The target was an HTH-type transcriptional regulator from Cupriavidus necator: MHLSPLAHLLIAHLNELASHCGLTRTAGQILGLLYIAPRPLNADEIVFALNRSRSNISVGLKELDSWNLTQPSRTDVPRDRREYVRVPADVWISFRTLAAERKRREIDPAVAALRALRKEVGTGEDDAHLLARIDALLELLTLLGSWLDGMQRLDDEALRDAMRHGAAQERP

The starting binder was an antibody Fv: VH: QVQLQESGPGLVKPSETLSLTCTVSGGSVSSSASLNTWIRQSPGKGLEWIGHIFGSDRTYYNPSLKSRLTISIDTSKTQFSLKLSSVTAADTAIYYCVRRDSESDDIIWGQGTMVTVSS VL: DIQMTQSPSSLSASVGDRVTITCQASQDTLGSLNWYQQKPGKAPKLLIYDTDKLQTGVPSRFSGSGSGTDFTFTISSLQPEDIATYFCQHINLYGVAFGGGTKVEIK

Folding the sequences together gives this model.
Amino acid sequence: MHLSPLAHLLIAHLNELASHCGLTRTAGQILGLLYIAPRPLNADEIVFALNRSRSNISVGLKELDSWNLTQPSRTDVPRDRREYVRVPADVWISFRTLAAERKRREIDPAVAALRALRKEVGTGEDDAHLLARIDALLELLTLLGSWLDGMQRLDDEALRDAMRHGAAQERP
Amino acid sequence: QVQLQESGPGLVKPSETLSLTCTVSGGSVSSSASLNTWIRQSPGKGLEWIGHIFGSDRTYYNPSLKSRLTISIDTSKTQFSLKLSSVTAADTAIYYCVRRDSESDDIIWGQGTMVTVSS
Amino acid sequence: DIQMTQSPSSLSASVGDRVTITCQASQDTLGSLNWYQQKPGKAPKLLIYDTDKLQTGVPSRFSGSGSGTDFTFTISSLQPEDIATYFCQHINLYGVAFGGGTKVEIK
Repeated sequence: MHLSPLAHLLIAHLNELASHCGLTRTAGQILGLLYIAPRPLNADEIVFALNRSRSNISVGLKELDSWNLTQPSRTDVPRDRREYVRVPADVWISFRTLAAERKRREIDPAVAALRALRKEVGTGEDDAHLLARIDALLELLTLLGSWLDGMQRLDDEALRDAMRHGAAQERP
Repeated sequence: QVQLQESGPGLVKPSETLSLTCTVSGGSVSSSASLNTWIRQSPGKGLEWIGHIFGSDRTYYNPSLKSRLTISIDTSKTQFSLKLSSVTAADTAIYYCVRRDSESDDIIWGQGTMVTVSS
Repeated sequence: DIQMTQSPSSLSASVGDRVTITCQASQDTLGSLNWYQQKPGKAPKLLIYDTDKLQTGVPSRFSGSGSGTDFTFTISSLQPEDIATYFCQHINLYGVAFGGGTKVEIK
């Protein structure tokens, strides 16, 4: 495998995108490397491809596994017992996985916490303002969560169609 | 504990093949978890990467040298080697071998060996 | 191939001064940027790896910072034993690139 100047730039951009989704820098770089790699890689290859410590790569791989973003892979080489890892070639699978994990890790707990706080709000004048602000946040997060759940139920063609037409859709 | 020692002729004639070995003590040269590297240093070009061998047989070469370059491992002698064919005065340099295991943050350098290309 | 541009090529400073050396890569290094010290007649010695991590046994007055393509090496208080040439290095499985070096001297 040869890592061209374009491949370096692409990994950097994929890492930036991954970091905005809540992944660490190391996990994002591993994800980017695995996406552009023409075959599954073992941990030693990743260590040298990114020039990181083994412990740093191990932590990043565990993070990606906890996000369900990587899969174990078999090698065709006889008697190679090393563990290889890959990511889906279809980037939409990784996108959906990230969206689902963000909802589960961030949105769902935030909604639960706000609902619990809402129950503790009193009935005074200052409480009305606080309640209104909590309810606005709950509406936003609940709608976002429902939208993410709805997105997961669409097949790829339907999702792409919805994304193409949603922002450009004319009003009656 | 891992130590590296370069060896080979200090003088090579133009158009001939430069051949160096790096002897590794305290570790295995063929470990699938190791990267074994040749680097050279000259007054005109500073430090220059020559190539790696990863594990037992995966080689990576500097494109400017690739056509003249072979890096290999001899597991029976715990050595890895450099062969650079068709040398010129531009290949006069101090040659270093360098090793890293994937499980270590340590980068181990040999002491270097001077190679002069001269008639 | 990635290229490393290091500056300055030389500098002279007094004991106790803060010294700063910069290195610019032609493309994103993905954080794979090392700093070496080399004294005459010796092999390079690793000081900083992965942009900002101090190698074991290296004094804390040495540090590194940066990201992407722009990197800085700092000696917070220059000591007489720090007279040497310093190099940045980008390294991965597919290649290695070195900066041109910075010769550091005491006034």

Numbering is sequential along each chain. Binder residues carry the prefix H: (heavy) or L: (light), and target residues carry none.

The site combined the target's N-terminal region, M1 to A12, with Q29 and the stretch from D44 to R54. The heavy chain gathered around F48 and its neighbours, while the light chain reached from the N-terminus across to N51 and R52. All structures and binding outcomes were computational estimates, and none was measured. Each mutant was made from the best design so far, the incumbent.

H:S102N altered a CDR-H3 serine that hydrogen-bonded to D44 and R54 and lay against V47 and F48. The resulting mutant was predicted to bind more loosely than the starting design. No reliable pose emerged, but the larger amide may have fitted poorly where the hydroxyl had sat.

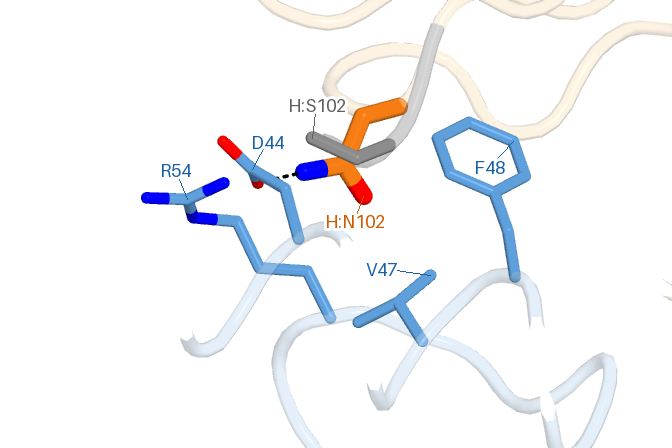
H:S102N is shown with D44, V47, F48 and R54, with the old side chain gray, the new one orange and target residues blue. These views use one predicted model apiece and draw its polar contacts as dashes; the discussion ignores those that don't recur across predictions.

L:G31D added a side chain to a CDR-L1 glycine that only grazed R52. It left the Fv a far stronger predicted binder and was carried forward. The aspartate lay against R25, formed a salt bridge with it and hydrogen-bonded to Q29. Engaging these polar side chains probably explained the gain, although the heavy chain also rearranged its contacts, adding some at H2, S53 and R54 and losing those at E45.

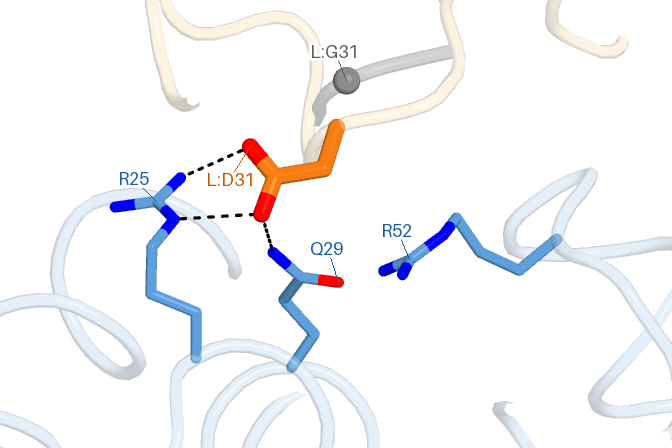
L:G31D is shown with R25, Q29 and R52.

H:D105L replaced a CDR-H3 aspartate that touched S53 and hydrogen-bonded to the R54 backbone. The computed verdict was strongly destabilizing for binding. The complex could not be modelled with confidence, plausibly because leucine cannot accept that hydrogen bond.

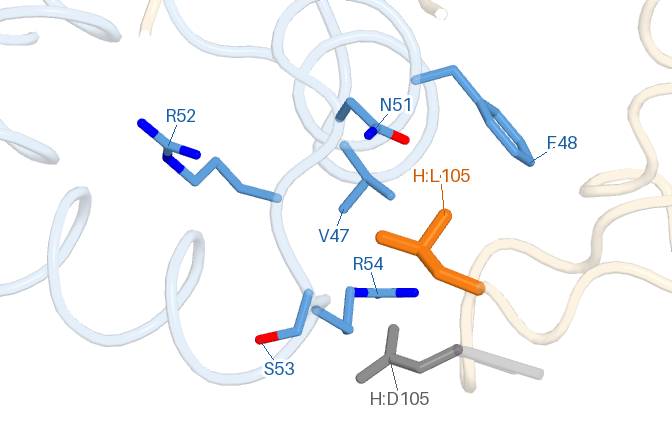
H:D105L is shown with V47, F48 and N51 to R54.

L:D31Y exchanged the aspartate that engaged R25 and Q29 for an aromatic residue. With it in place, the Fv was expected to bind much more loosely. No dependable pose was found; loss of the charge, added bulk or both could have been responsible.

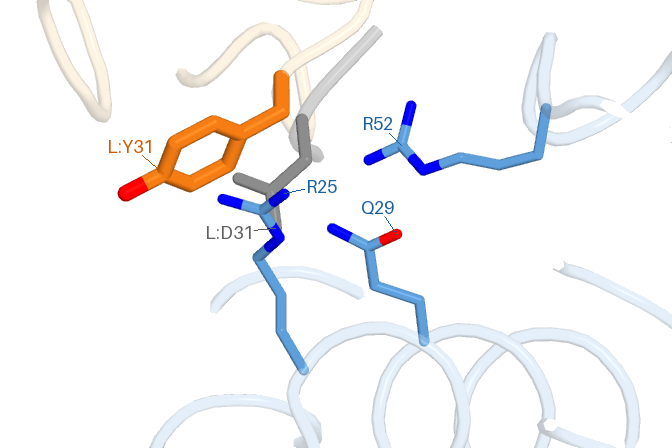
L:D31Y is shown with R25, Q29 and R52.

H:S104N + H:D105E + L:Y94E changed a serine at the fringe of R54, the aspartate contacting S53 and R54, and a CDR-L3 tyrosine resting on L3, S4 and P5. This combination gave a far looser predicted binder than the incumbent. Its placement on the target was uncertain, and no single substitution could be blamed.

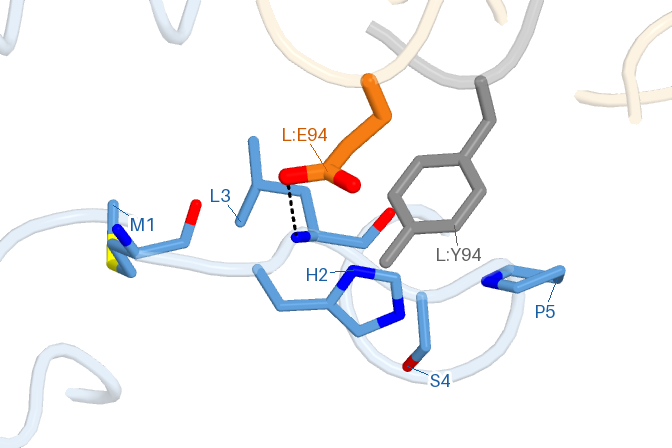
L:Y94E is shown with M1 to P5.

L:D31E lengthened the acidic side chain facing R25 and Q29 by one methylene. It left the Fv a much weaker binder in the prediction. Glutamate kept both the salt bridge and the hydrogen bond, so local contacts did not explain the loss. The heavy chain reverted toward its starting contacts, suggesting that the extra length changed how the Fv was seated.

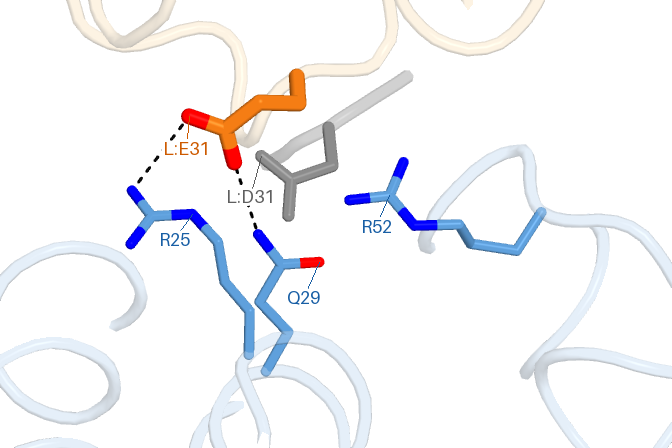
L:D31E is shown with R25, Q29 and R52.

L:S32K replaced a CDR-L1 serine that hydrogen-bonded to the backbone and side chain of N51. The change was computed to be strongly destabilizing, and no trustworthy pose resulted. A long, positive side chain may have been hard to accommodate so near R52.

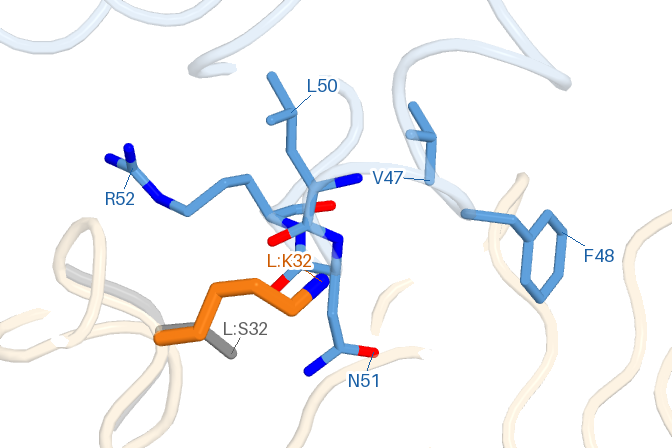
L:S32K is laid onto the earlier design's pose, with V47, F48 and L50 to R52.

L:Y94S removed the ring that rested on L3, S4 and P5. With serine there, the Fv was predicted to bind about as before, and the incumbent stayed. Serine touched only P5, which suggested that the tyrosine's packing had contributed little.

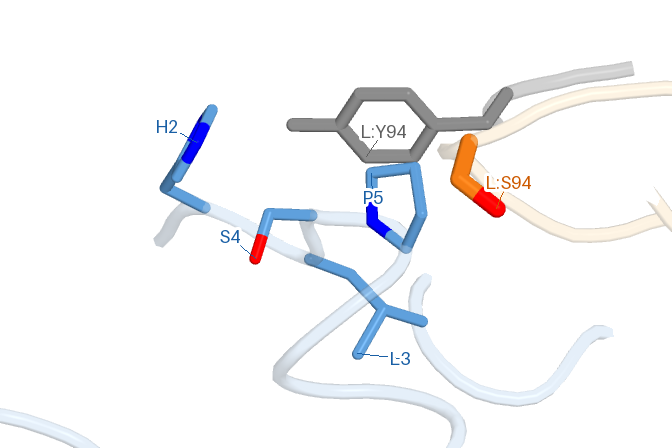
L:Y94S is shown with H2 to P5.

L:Y94W enlarged the same ring beside L3, S4 and P5. The resulting mutant was a tighter predicted binder and became the incumbent. Tryptophan kept the L3 contact and reached A7, H8, I11, L33 and A49, while H:Y60 gained a hydrogen bond to the L3 backbone. The indole probably filled a largely hydrophobic pocket that serine and tyrosine had left open.

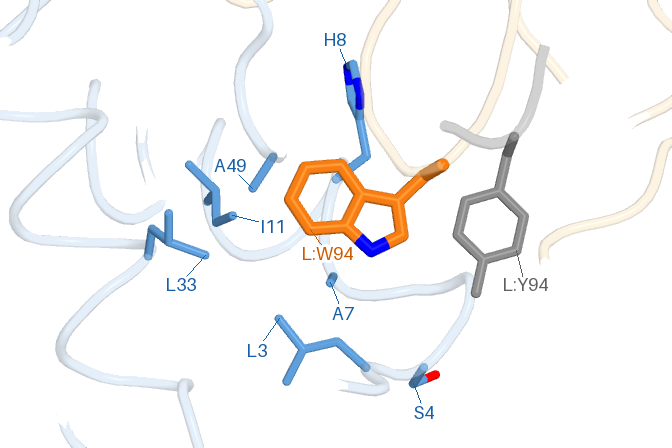
L:Y94W is shown with L3, A7, H8, I11, L33 and A49.

H:S102R + L:S32G + L:N92Q altered a serine contacting F48 and the R54 backbone, a serine now only brushing L50 to R52, and a CDR-L3 asparagine that bonded to H8 and touched L50. Together they left the Fv a far weaker modelled binder. Arginine formed a salt bridge with D44 and glutamine kept the H8 bond, but heavy-chain contacts with M1 and L3 disappeared. The longer side chains or the more flexible glycine may have unsettled the fit.

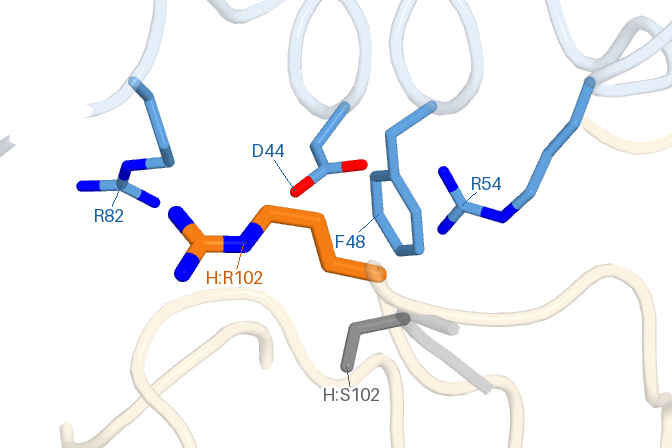
H:S102R is shown with D44, F48, R54 and R82.

H:F54L + L:D28N + L:N92D changed a CDR-H2 ring lying on E45 and F48, a CDR-L1 aspartate engaging R25 and H8, and the asparagine beside H8 and L50. The predicted effect on binding was strongly destabilizing. Leucine retained the ring's partners and L:D92 still bonded to H8, but L:N28 gave up both polar interactions for a contact with A12. The lost R25 salt bridge was a plausible cause, though it was not tested alone.

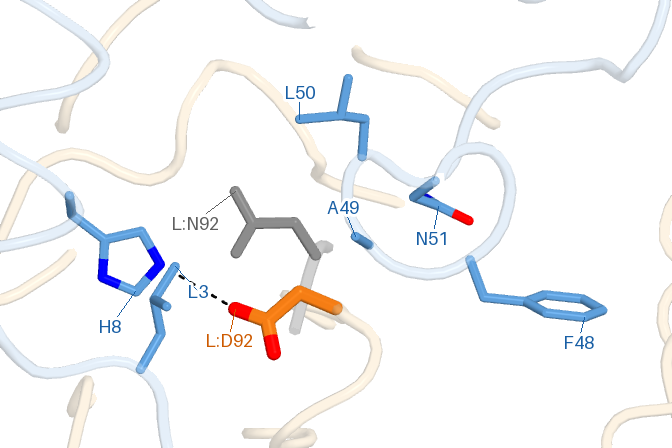
L:N92D is shown with L3, H8 and F48 to N51.

H:S34G trimmed a CDR-H1 serine that scarcely reached F48. After this change, computed binding was essentially as before, and the incumbent was retained. Glycine was equally peripheral, so the side chain apparently mattered little.

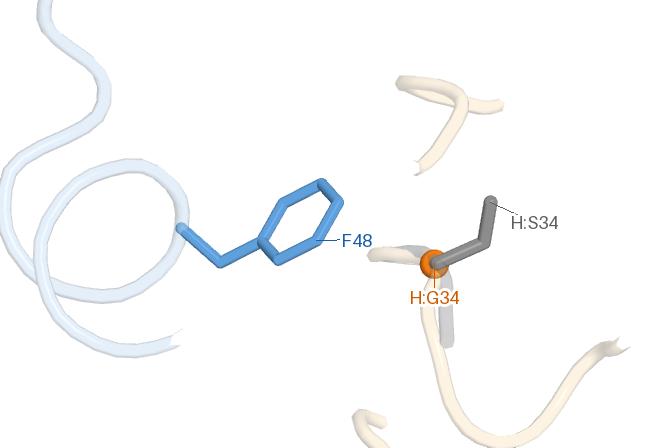
H:S34G is shown with F48.

L:D50G removed a CDR-L2 aspartate that formed a salt bridge with R52 and hydrogen bonds with S53 and N56. The mutant was predicted to bind far more loosely than the incumbent. Glycine merely skimmed N51, and loss of the carboxylate's polar network was the likely reason.

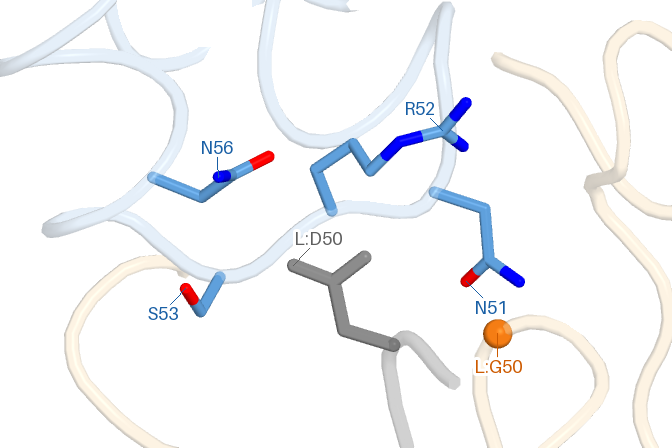
L:D50G is shown with N51, R52, S53 and N56.

H:F54W enlarged the ring lying on E45 and F48. It left the Fv a weaker predicted binder. Tryptophan had the same partners, but H:R58 and H:Y60 lost contacts with M1, H2 and L3. The bulkier ring may have pushed CDR-H2 away from the target's N-terminus.

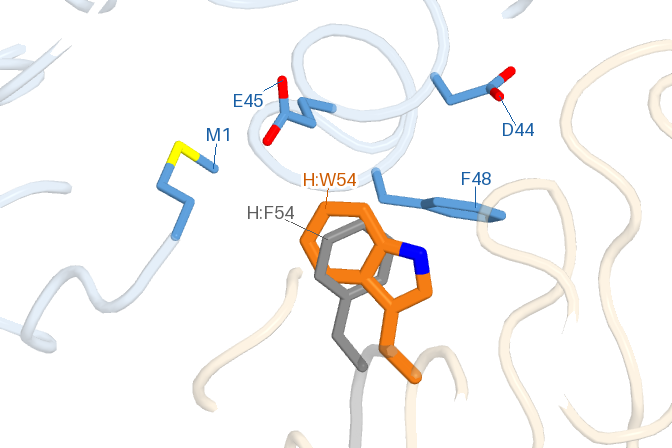
H:F54W is shown with M1, D44, E45 and F48.

H:S34G + H:F54Y + H:R58D changed the serine near F48, the ring on E45 and F48, and a CDR-H2 arginine that touched M1 and H2 close to the like-charged R39. The computed verdict was stabilizing, and all three substitutions were carried forward. Tyrosine added a contact with M1, and aspartate hydrogen-bonded to the backbone of M1 and H2, presumably also relieving repulsion from R39. Because H:S34G alone had been neutral, the CDR-H2 pair probably supplied the gain, but their shares could not be separated.

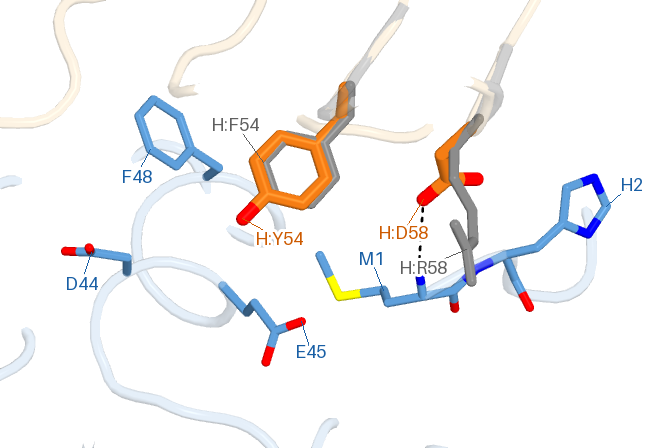
H:R58D and H:F54Y are shown with M1, H2, D44, E45 and F48.

L:I91F replaced a CDR-L3 isoleucine that touched N51 and bonded to it through its own backbone. With phenylalanine in place, the Fv was expected to bind about as before, so the incumbent stood. Both N51 interactions persisted, consistent with a bond that did not depend on the side chain. H:D58 lost its hydrogen bonds to M1 and H2, suggesting that these were not essential.

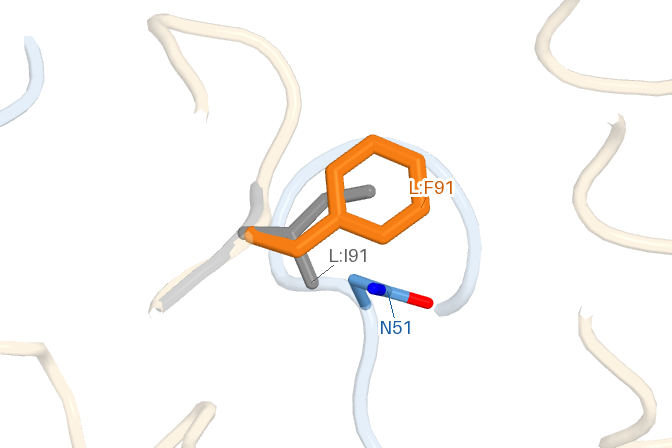
L:I91F is shown with N51.

The best design carried H:S34G + H:F54Y + H:R58D + L:G31D + L:Y94W. Its interface was modelled with confidence, and it was predicted to bind far more tightly than the starting Fv.

Its sequence was: VH: QVQLQESGPGLVKPSETLSLTCTVSGGSVSSSAGLNTWIRQSPGKGLEWIGHIYGSDDTYYNPSLKSRLTISIDTSKTQFSLKLSSVTAADTAIYYCVRRDSESDDIIWGQGTMVTVSS VL: DIQMTQSPSSLSASVGDRVTITCQASQDTLDSLNWYQQKPGKAPKLLIYDTDKLQTGVPSRFSGSGSGTDFTFTISSLQPEDIATYFCQHINLWGVAFGGGTKVEIK

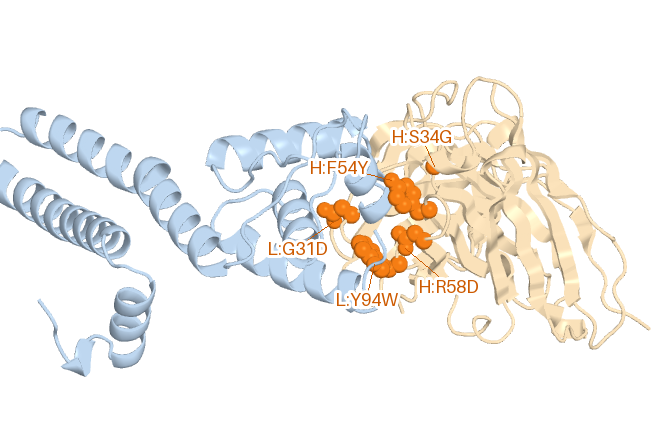
The final complex is shown with the target pale blue, the binder pale orange and the side chains that differ from the start as orange spheres.

Overall, the predictions favored acidic residues along the target's basic and polar surface: L:D31 at R25 and Q29, L:D50 at R52, S53 and N56, H:D105 at S53 and the R54 backbone, and less certainly L:D28 at R25. Length appeared to matter as well as charge, since glutamate could not stand in for L:D31. They also favored tryptophan at L:94, in the pocket lined by L3, I11, L33 and A49, and the pairing of H:Y54 with H:D58 near F48 and the N-terminus.

The predictions disfavored removing the key carboxylates, enlarging the serines at H:102 and L:32, and placing tryptophan at H:54. The substitutions tried at H:34 and L:91 were tolerated. A retained or added salt bridge did not ensure tighter predicted binding, which appeared to depend on both chains staying well seated.